Mutating a minibinder against an NlpC/P60 domain-containing protein

The target was an NlpC/P60 domain-containing protein from Burkholderiales.

Target sequence: MNATDANRYIGLPWRSGARGPDAFDCWGLLAWVQVHHFGVALPDLPSFLDDRRDLYQAMVETDRWRVVPTAFHGCGVLLRGGDRPHVGVYLEIDSGGVLHAQEGSGVVWTELRNLKRMGYPRASWYRL

Starting binder: MTKEELLKFVNEKIAELRDSKGIKQTSEQYLKFMKLVRGAKSSEEYRIVMEKIKKEYKEILEEN

Predicted structure:
């Protein structure tokens, strides 16, 4: 997945429970990108689950996500610092950043160096 | 003017930017436009925001 591919997602709307192709929540975007650009199959999760702590915890408790010490292209990202956990996909585009669907906006690109300023002072990297 | 019509306009402009600008500039501009949309609360304010976005979009095209 290159910068041109990722740019096609910018501006797609956020919608709770959405799993693509025309709208996403944060989890839905991560799952879509991992399946369609990285060949990684995530388990089907109920659409009534959202980017809340319960969804994140279910993935970790089932050993579906394994924490890694260093980000890699296409890895899952848990972003902390707000009211609830938020997820996205890390891409090694330019200096590195996170593609994520943000409530109130839609799909956006956030460079790693800007994560703290944007309200995400802690990031964790995960593989399937 | 409805919020849905304004959002459709924003989406059209961002789709055009994807074809001519990189992911960083496209995303930064999208966030800026969406901040304006979220601040509008009436049909008149949606219209004002639409005109502001048109002006900013023209300025982006003229920077090159």
């Amino acid at each position: 997945m290159n910068a041109t591919d990722a740019n096609r997602y910018i501006g797609l709307p956020w919608r709770s429970g959405a799993r693509g192709p025309d709208a996403f929540d944060c989890w839905g975007l991560l799952a879509w990108v991992q399946v369609h650009h990285f060949g990684v199959a995530l388990p089907d999760l109920p659409s009534f689950l959202d980017d809340r702590r319960d969804l994140y915890q279910a993935m970790v408790e089932t050993d579906r996500w394994r924490v890694v010490p260093t980000a890699f292209h296409g890895c899952g990202v848990l972003l902390r610092g707000g009211d609830r956990p938020h997820v996205g996909v890390y891409l090694e585009i330019d200096s590195g950043g996170v593609l994520h669907a943000q409530e109130g906006s839609g799909v956006v690109w956030t460079e790693l160096r800007n994560l703290k300023r944007m309200g995400y002072p802690r990031a964790s990297w995960y593989r399937l | 003017m409805t919020k849905e019509e304004l959002l459709k306009f924003v989406n059209e402009k961002i789709a055009e930017l994807r074809d001519s600008k990189g992911i960083k500039q496209t995303s930064e501009q999208y966030l800026k436009f969406m901040k304006l949309v979220r601040g509008a609360k009436s049909s008149e304010e949606y219209r004002i925001v639409m005109e502001k976005i048109k002006k900013e979009y023209k300025e982006i095209l003229e920077e090159n």

Every structure and binding outcome here came from computation, and nothing was measured.

Round 1 applied Ile23→Val/Arg38→Tyr to the starting binder, the first template, and the modelled interaction got much weaker. Both positions lay in the binder's second helix. Ile23 had rested against target Ala6, Asn7, Ile10 and Trp109, while Arg38 had hydrogen-bonded to target Ser105 and the Gly104 backbone. The variant could not be placed reliably, leaving no new contacts to examine.

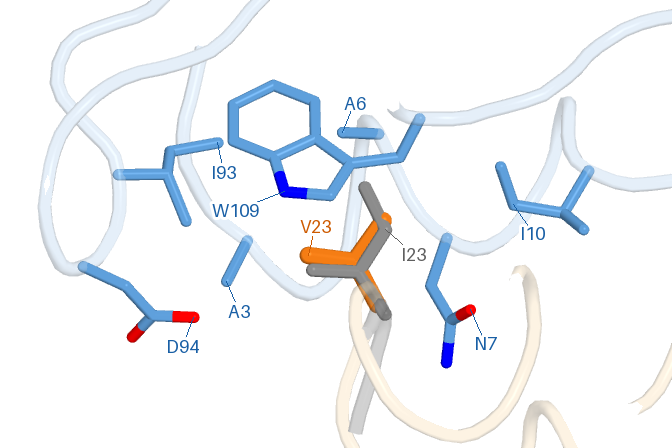
Ile23→Val near target Ala6, Asn7, Ile10 and Trp109, with the old side chain gray, the new one orange and target residues blue. These views use one predicted model apiece and draw its polar contacts as dashes; the text follows the consensus of the predictions, so the two can differ.

Round 2, Ile23→Val/Thr26→Ala, gave a large predicted loss and no dependable pose. Thr26, also in helix 2, had hydrogen-bonded to target Asn7 and touched Ile10. Alanine lacks its hydroxyl and valine is shorter than isoleucine, so the pair may have loosened the hold on one patch from two sides.

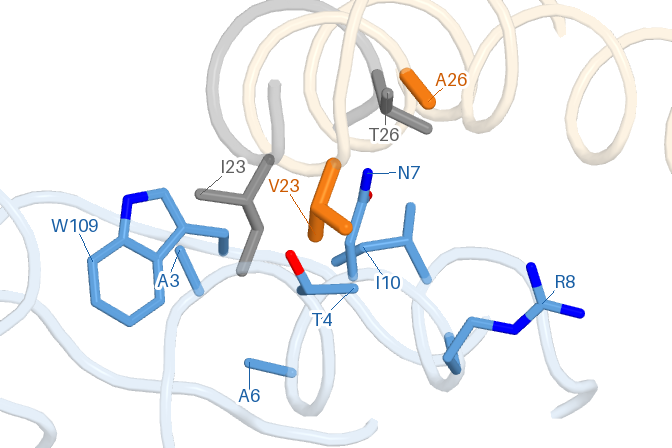
Ile23→Val/Thr26→Ala laid onto the template's pose, near target Ala6, Asn7, Ile10 and Trp109.

With Ile23→Leu/Tyr30→Leu in round 3, the modelled interaction got stronger. Leu23 kept isoleucine's partners and also reached target Ala3 and Ile93, suggesting that branching farther from the backbone suited this largely nonpolar patch. In mid-helix 2, Leu30 retained target Ile10 and Gly11 but gave up tyrosine's packing on Ser105, Gly106 and Val108 and its hydrogen bond to the Ser105 backbone. Neither mutation was tested alone, and the pair became the template.

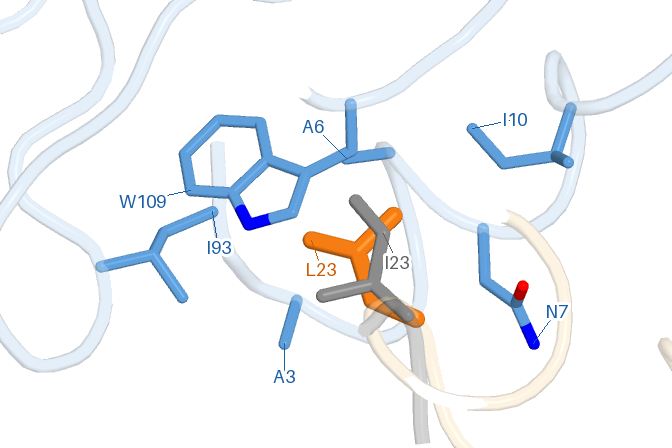
Ile23→Leu among target Ala3, Ala6, Asn7, Ile10, Ile93 and Trp109.

Round 4 introduced Arg18→Tyr/Lys24→Ser, for a large predicted loss. Arg18 in helix 1 had lain against target Asn7 and Arg8, with backbone hydrogen bonds involving Asn7 and Ile10. Lys24 in helix 2 had formed a salt bridge with target Glu111, which serine cannot make. No trustworthy pose emerged to show which change mattered.

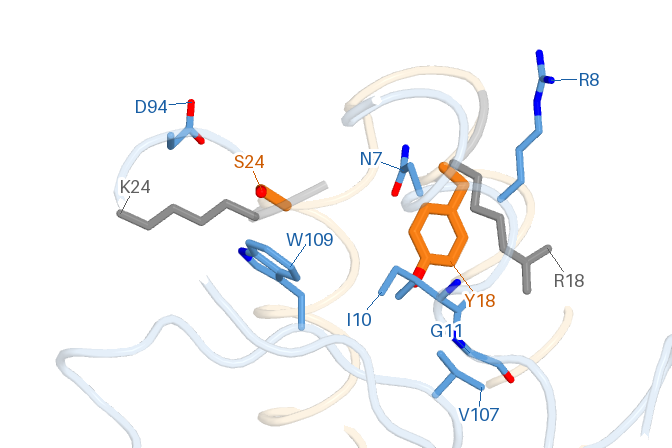
Arg18→Tyr/Lys24→Ser laid onto the template's pose, near target Asn7, Arg8, Ile10 and Trp109.

Asn11→Trp/Ser27→Gln, in round 5, made the modelled interaction weaker. In helix 1, Asn11 had only grazed target Gly11, whereas tryptophan lay against Pro13. In helix 2, Gln27 kept serine's packing and backbone hydrogen bond at target Trp109 but traded Ile10 for Val108. Binder Lys24 lost target Glu111 and binder Leu31 lost target Val108, costs that the new packing apparently did not cover.

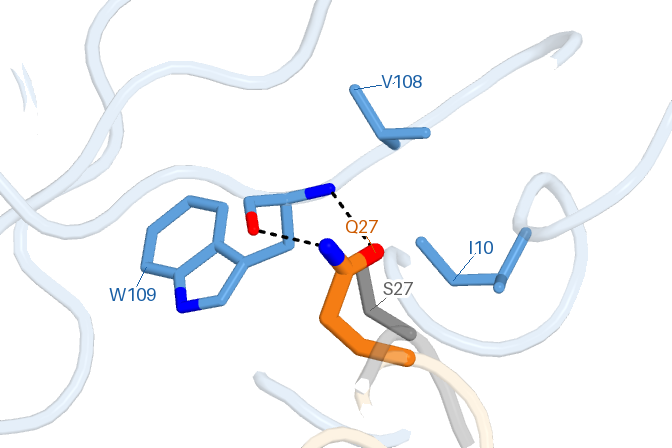
Ser27→Gln beside target Ile10, Val108 and Trp109.

Round 6 tested Arg18→Lys/Leu30→Met and returned a large predicted loss. Lys18 kept the hydrogen bonds and added one to the target's Arg8 backbone, but its packing moved from Asn7 and Arg8 to Ile10. Met30 left target Ile10 for Ser105 while retaining Gly11, and binder Leu23 slipped off target Ala3. Poorer nonpolar packing may have contributed, though these modest shifts did not explain so large a drop.

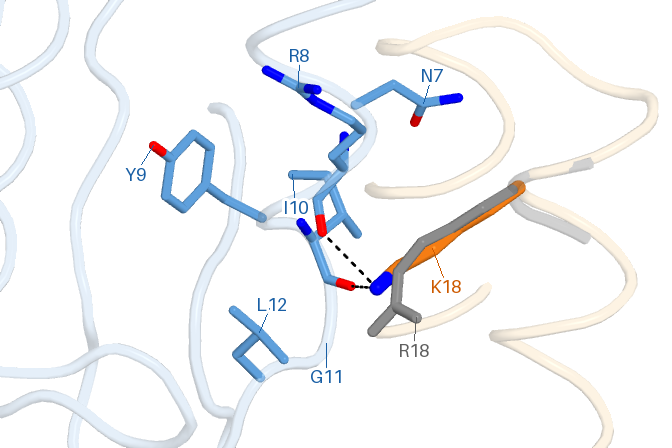
Arg18→Lys beside target Asn7, Arg8 and Ile10.

In round 7, Arg18→Lys/Leu23→Val weakened the modelled interaction. Lys18 preserved arginine's partners and added contacts at target Arg8 and Ile10, and binder Ser27 picked up target Val108. Val23, however, no longer reached target Ala3, Ile10 or Ile93. Valine was probably too short to fill the space that leucine had occupied.

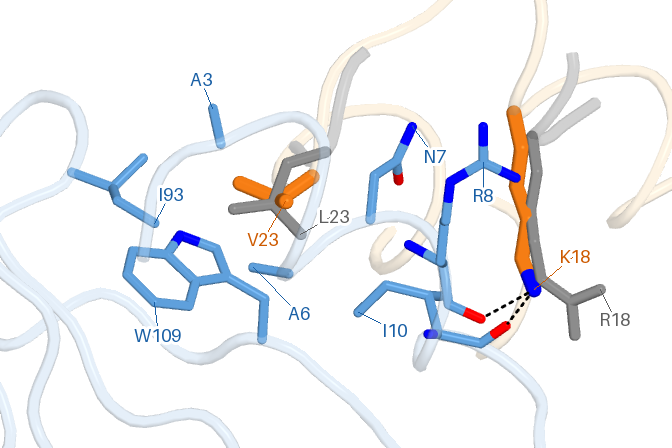
Arg18→Lys/Leu23→Val near target Ala3, Asn7, Arg8, Ile10 and Ile93.

A predicted loss followed Met34→Gln/Arg38→Leu in round 8. Farther along helix 2, Gln34 stayed against target Ser105, as methionine had, and added a hydrogen bond to its backbone. Leu38 could not replace arginine's hydrogen bond to that serine and made no lasting contact, while binder Leu23 lost target Ala3. The new bond seemed insufficient compensation.

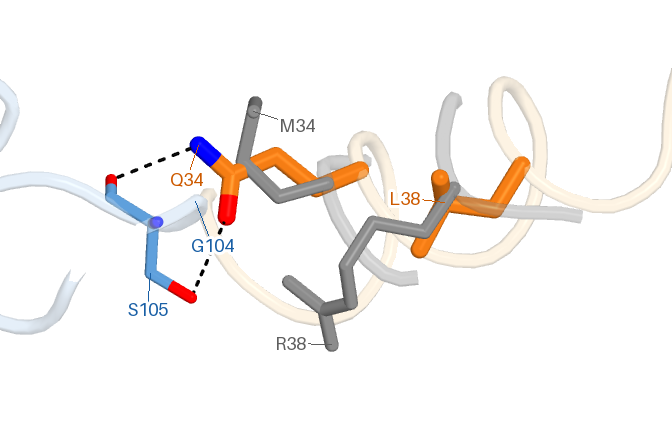
Met34→Gln/Arg38→Leu beside target Gly104 and Ser105.

Round 9 brought Leu23→Arg/Ser27→Val, and the modelled interaction became far weaker, with no credible placement. Arginine put a charge where leucine had met mostly nonpolar target residues, including Ile10, Ile93 and Trp109. Valine removed the hydroxyl from a residue that had hydrogen-bonded to the target's Trp109 backbone. Either could have disrupted the fit.

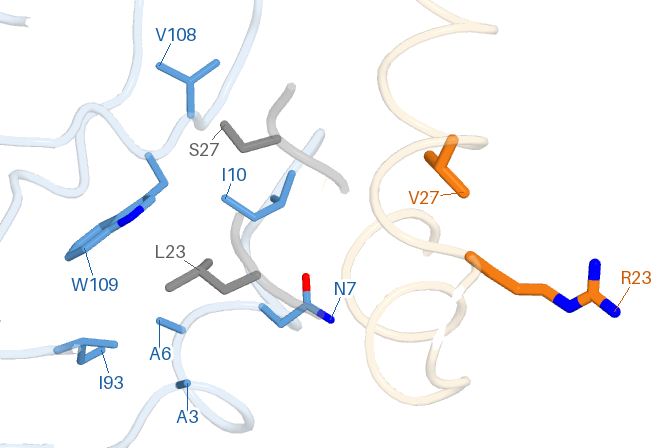
Leu23→Arg/Ser27→Val laid onto the template's pose, near target Ile10, Ile93 and Trp109.

For Leu23→Tyr/Lys24→Arg/Leu30→Ala in round 10, the result was a large predicted loss. The pose was too uncertain to interpret. Arginine preserved the charge that had paired with target Glu111, but tyrosine may have been too bulky for leucine's niche, and alanine too small to cover target Ile10 and Gly11.

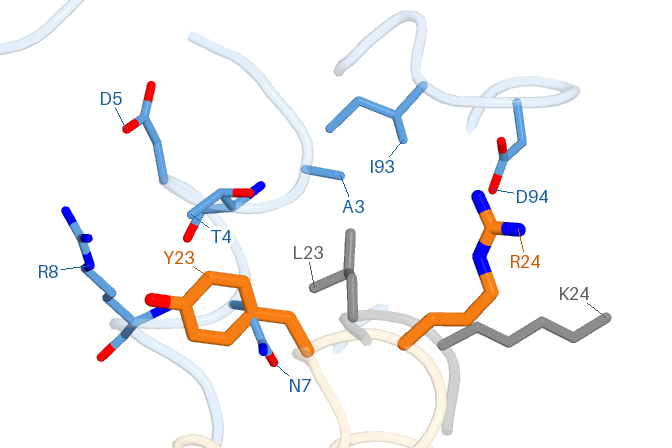
Leu23→Tyr/Lys24→Arg laid onto the template's pose, near target Ala3, Asn7 and Ile93.

Round 11 combined Ile14→Val/Leu30→Asp and sharply weakened the modelled interaction. Ile14 in helix 1 and Leu30 in helix 2 had both leaned on target Ile10. Shortening one and charging the other plausibly spoiled the nonpolar cover around that residue, although no reliable complex was available to check this.

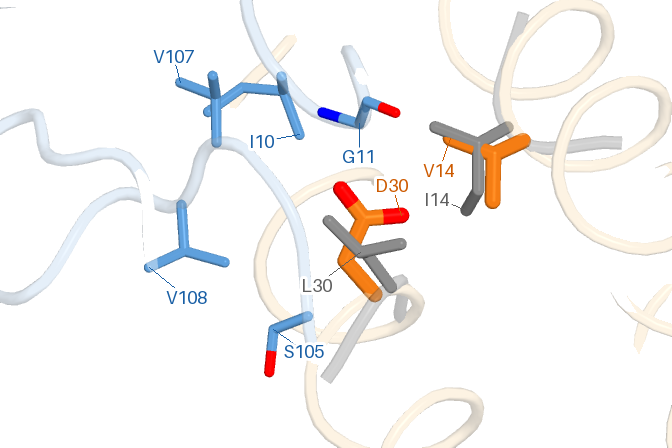
Ile14→Val/Leu30→Asp laid onto the template's pose, near target Ile10, Gly11 and Val108.

Ser27→Leu/Leu31→Glu/Arg38→Lys produced a large predicted loss in round 12, with the binder's position unresolved. These helix 2 residues had engaged target Trp109, Val108 and Ser105, respectively. Leucine's side chain cannot hydrogen-bond as serine's can, glutamate placed a charge at a nonpolar contact, and lysine has less reach than arginine. Their effects could not be separated.

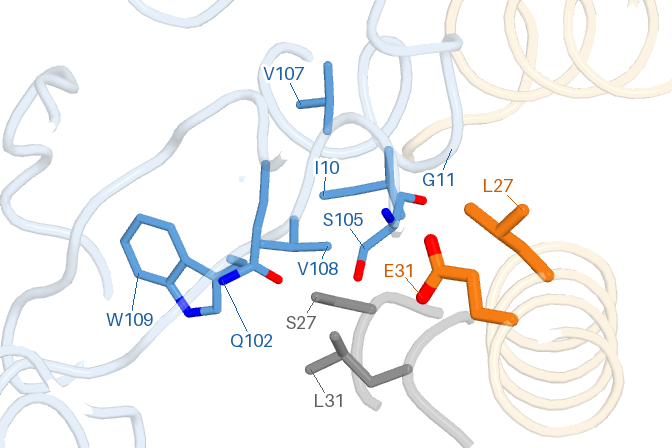
Ser27→Leu/Leu31→Glu laid onto the template's pose, near target Ile10, Val108 and Trp109.

In round 13 the mutations were Leu23→Ile/Lys24→Tyr, and the modelled interaction got weaker. Restoring isoleucine surrendered target Ala3 and Ile93, consistent with leucine being the better shape there. Tyr24 still touched target Glu111 but could not form the salt bridge, and binder Thr26 lost its hydrogen bond to target Asn7.

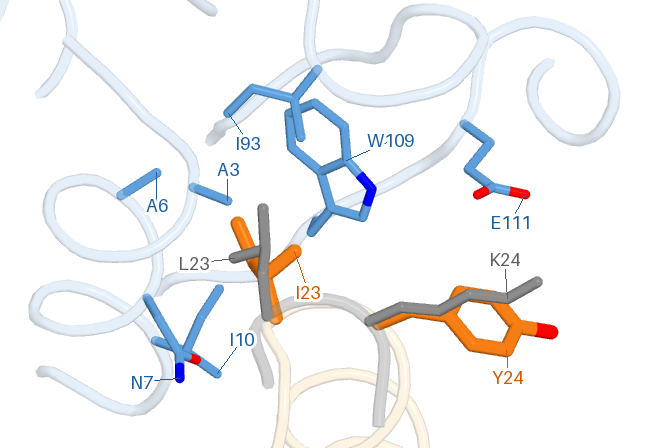
Leu23→Ile/Lys24→Tyr near target Ala3, Ile93, Trp109 and Glu111.

Round 14, Arg18→His/Leu31→Phe/Arg38→Tyr, came out as a predicted loss. His18 retained much of arginine's arrangement at target Asn7, Arg8 and Ile10, and Phe31 added Met118 to the existing Val108 contact. Tyr38 exchanged the hydrogen bond to target Ser105 for packing and a backbone hydrogen bond at Gly104. Binder Leu23 lost target Ala3, but overall the contacts offered no clear explanation.

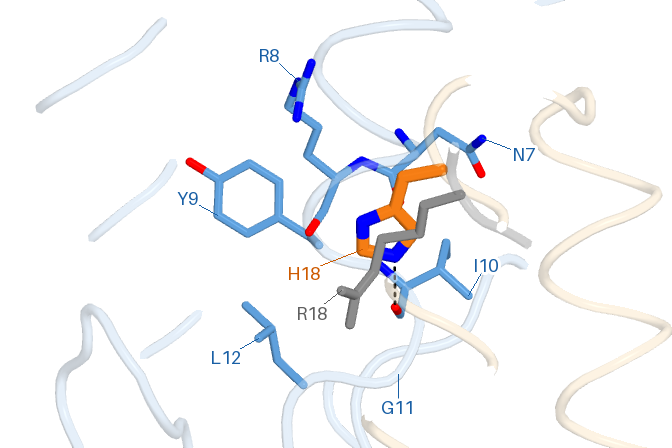
Arg18→His beside target Asn7, Arg8 and Ile10.

The modelled interaction was much weaker after Lys21→Ser/Gly22→Arg/Met34→Ser in round 15. In the loop between the helices, Ser21 kept the backbone hydrogen bond to target Asn7, which Arg22, like glycine, only brushed. Ser34 merely skimmed target Gly104 and Ser105, where methionine had packed on the latter, and binder Leu23 lost target Ala3. Reduced bulk at position 34 may have mattered, as may replacing a flexible glycine in a turn.

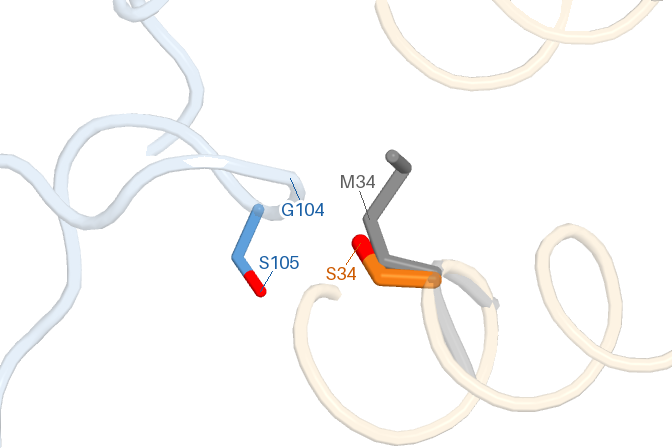
Met34→Ser beside target Gly104 and Ser105.

Round 16 paired Gly22→Lys/Leu31→Glu, giving a predicted loss. Lys22 remained at the fringe of target Asn7, and Glu31 still lay against target Val108, a poor partner for a charged group. Binder Leu23 again lost target Ala3. Strain in the loop or the mismatch at Val108 could have been responsible.

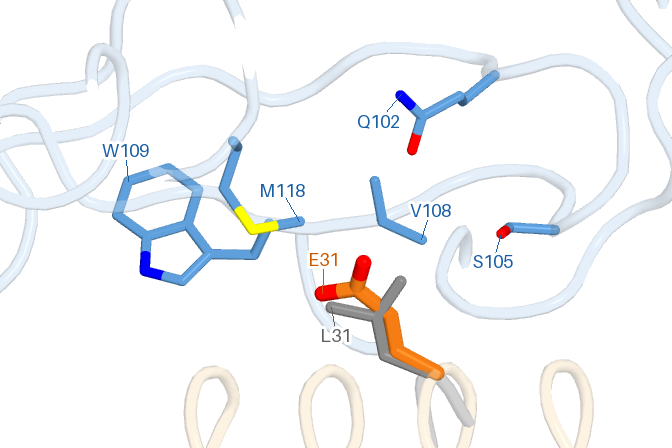
Leu31→Glu near target Val108, Trp109 and Met118.

With Ile14→Gln/Lys24→Glu in round 17, the modelled interaction got far weaker and no convincing pose remained. Glutamine put a polar group where isoleucine had covered target Ile10. Glutamate reversed the charge facing target Glu111, probably turning attraction into repulsion, even though it removed a positive charge that had sat close to target Arg113.

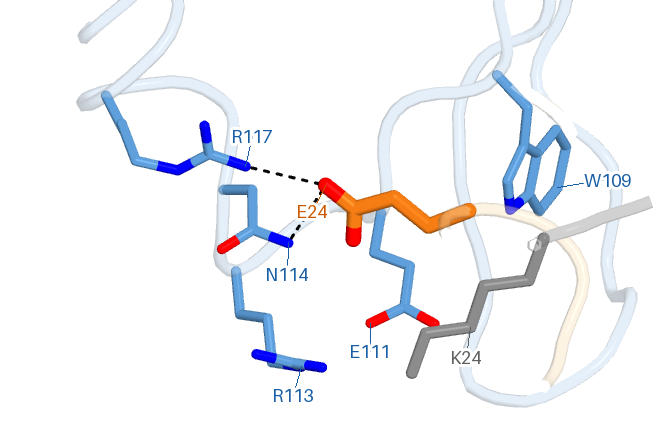
Lys24→Glu near target Glu111, Arg113 and Arg117.

Round 18 applied Asn11→Trp/Ser27→Gln/Met34→Ile and yielded a predicted gain. Trp11 spread over target Gly11, Pro13, Ser105 and Gly106 and hydrogen-bonded to the Ser105 backbone, far beyond asparagine's glancing contact. Gln27 held target Val108 and Trp109, and Ile34 kept methionine's contact with target Ser105. As in round 5, binder Lys24 and Leu31 lost their target partners. Only Met34→Ile distinguished the two variants, so it made the difference in this background, perhaps by leaving room for the tryptophan to settle. All three mutations entered the template.

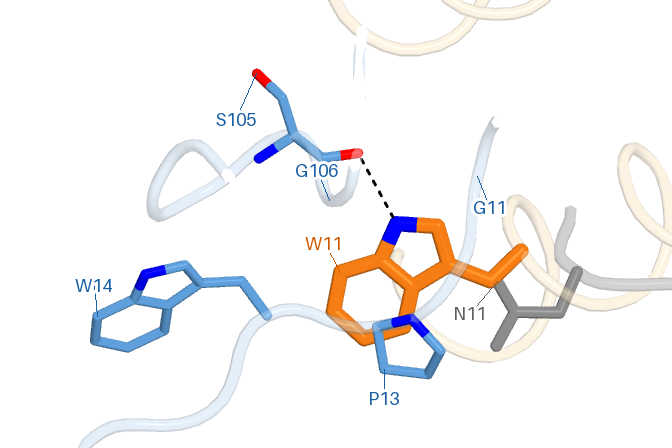
Asn11→Trp among target Gly11, Pro13, Ser105 and Gly106.

In round 19, Leu17→Ile/Leu31→Glu made the modelled interaction stronger, and both were kept. Position 17 in helix 1 had no lasting target contact before or after. Leu31 had already left target Val108, and Glu31 only brushed target Arg117 and Met118. Glutamate may have suited this changed setting, near a positive charge, better than it had in rounds 12 and 16. The contacts were too faint to explain the result or credit either mutation.

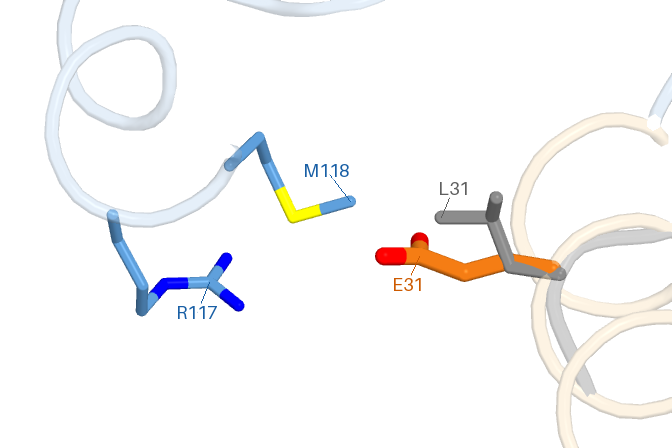
Leu31→Glu near target Arg117 and Met118.

The round 19 design was the best overall, with a confidently modelled interface and a large predicted gain over the start. It carried Asn11→Trp/Leu17→Ile/Ile23→Leu/Ser27→Gln/Tyr30→Leu/Leu31→Glu/Met34→Ile.

Final binder: MTKEELLKFVWEKIAEIRDSKGLKQTQEQLEKFIKLVRGAKSSEEYRIVMEKIKKEYKEILEEN

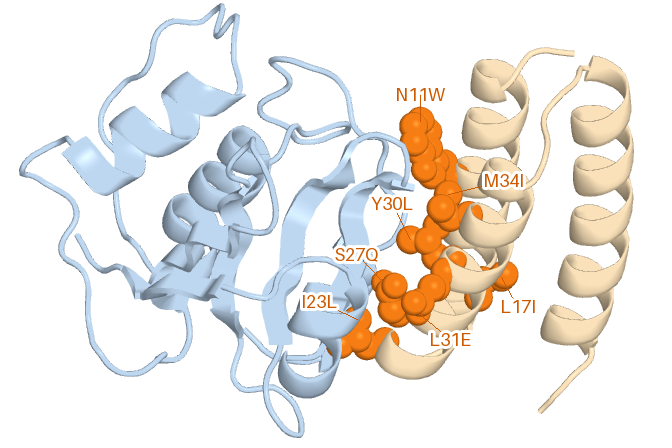
The final complex, with the target pale blue, the binder pale orange and side chains that differ from the start as orange spheres.

The predictions favored nonpolar cover around target Ile10, supplied by binder Ile14, Leu23 and Leu30 with help from Thr26. Leucine at position 23 reached across to target Ala3 and Ile93, and designs with valine, isoleucine, tyrosine or arginine there did worse. A broad aromatic, Trp11, suited the target's Gly11, Pro13, Ser105 and Gly106 surface when accompanied by Ile34 rather than Met34, with binder Leu7 resting on nearby target Gly104.

Around this packing, the models favored hydrogen-bonding residues: Arg18 along target Asn7, Arg8 and Ile10, Thr26 and the Lys21 backbone at target Asn7, Gln27 at the target's Trp109 backbone, and Arg38 at target Ser105. The salt bridge from binder Lys24 proved dispensable, and glutamate at position 31 appeared in a predicted gain only once that position had left target Val108. Since mutations always came in groups, the warnings are tentative, but the predictions argued against shrinking the side chains around target Ile10 or making them polar, putting nonpolar residues at binder positions 27 and 38, and replacing the binder's loop residue Gly22.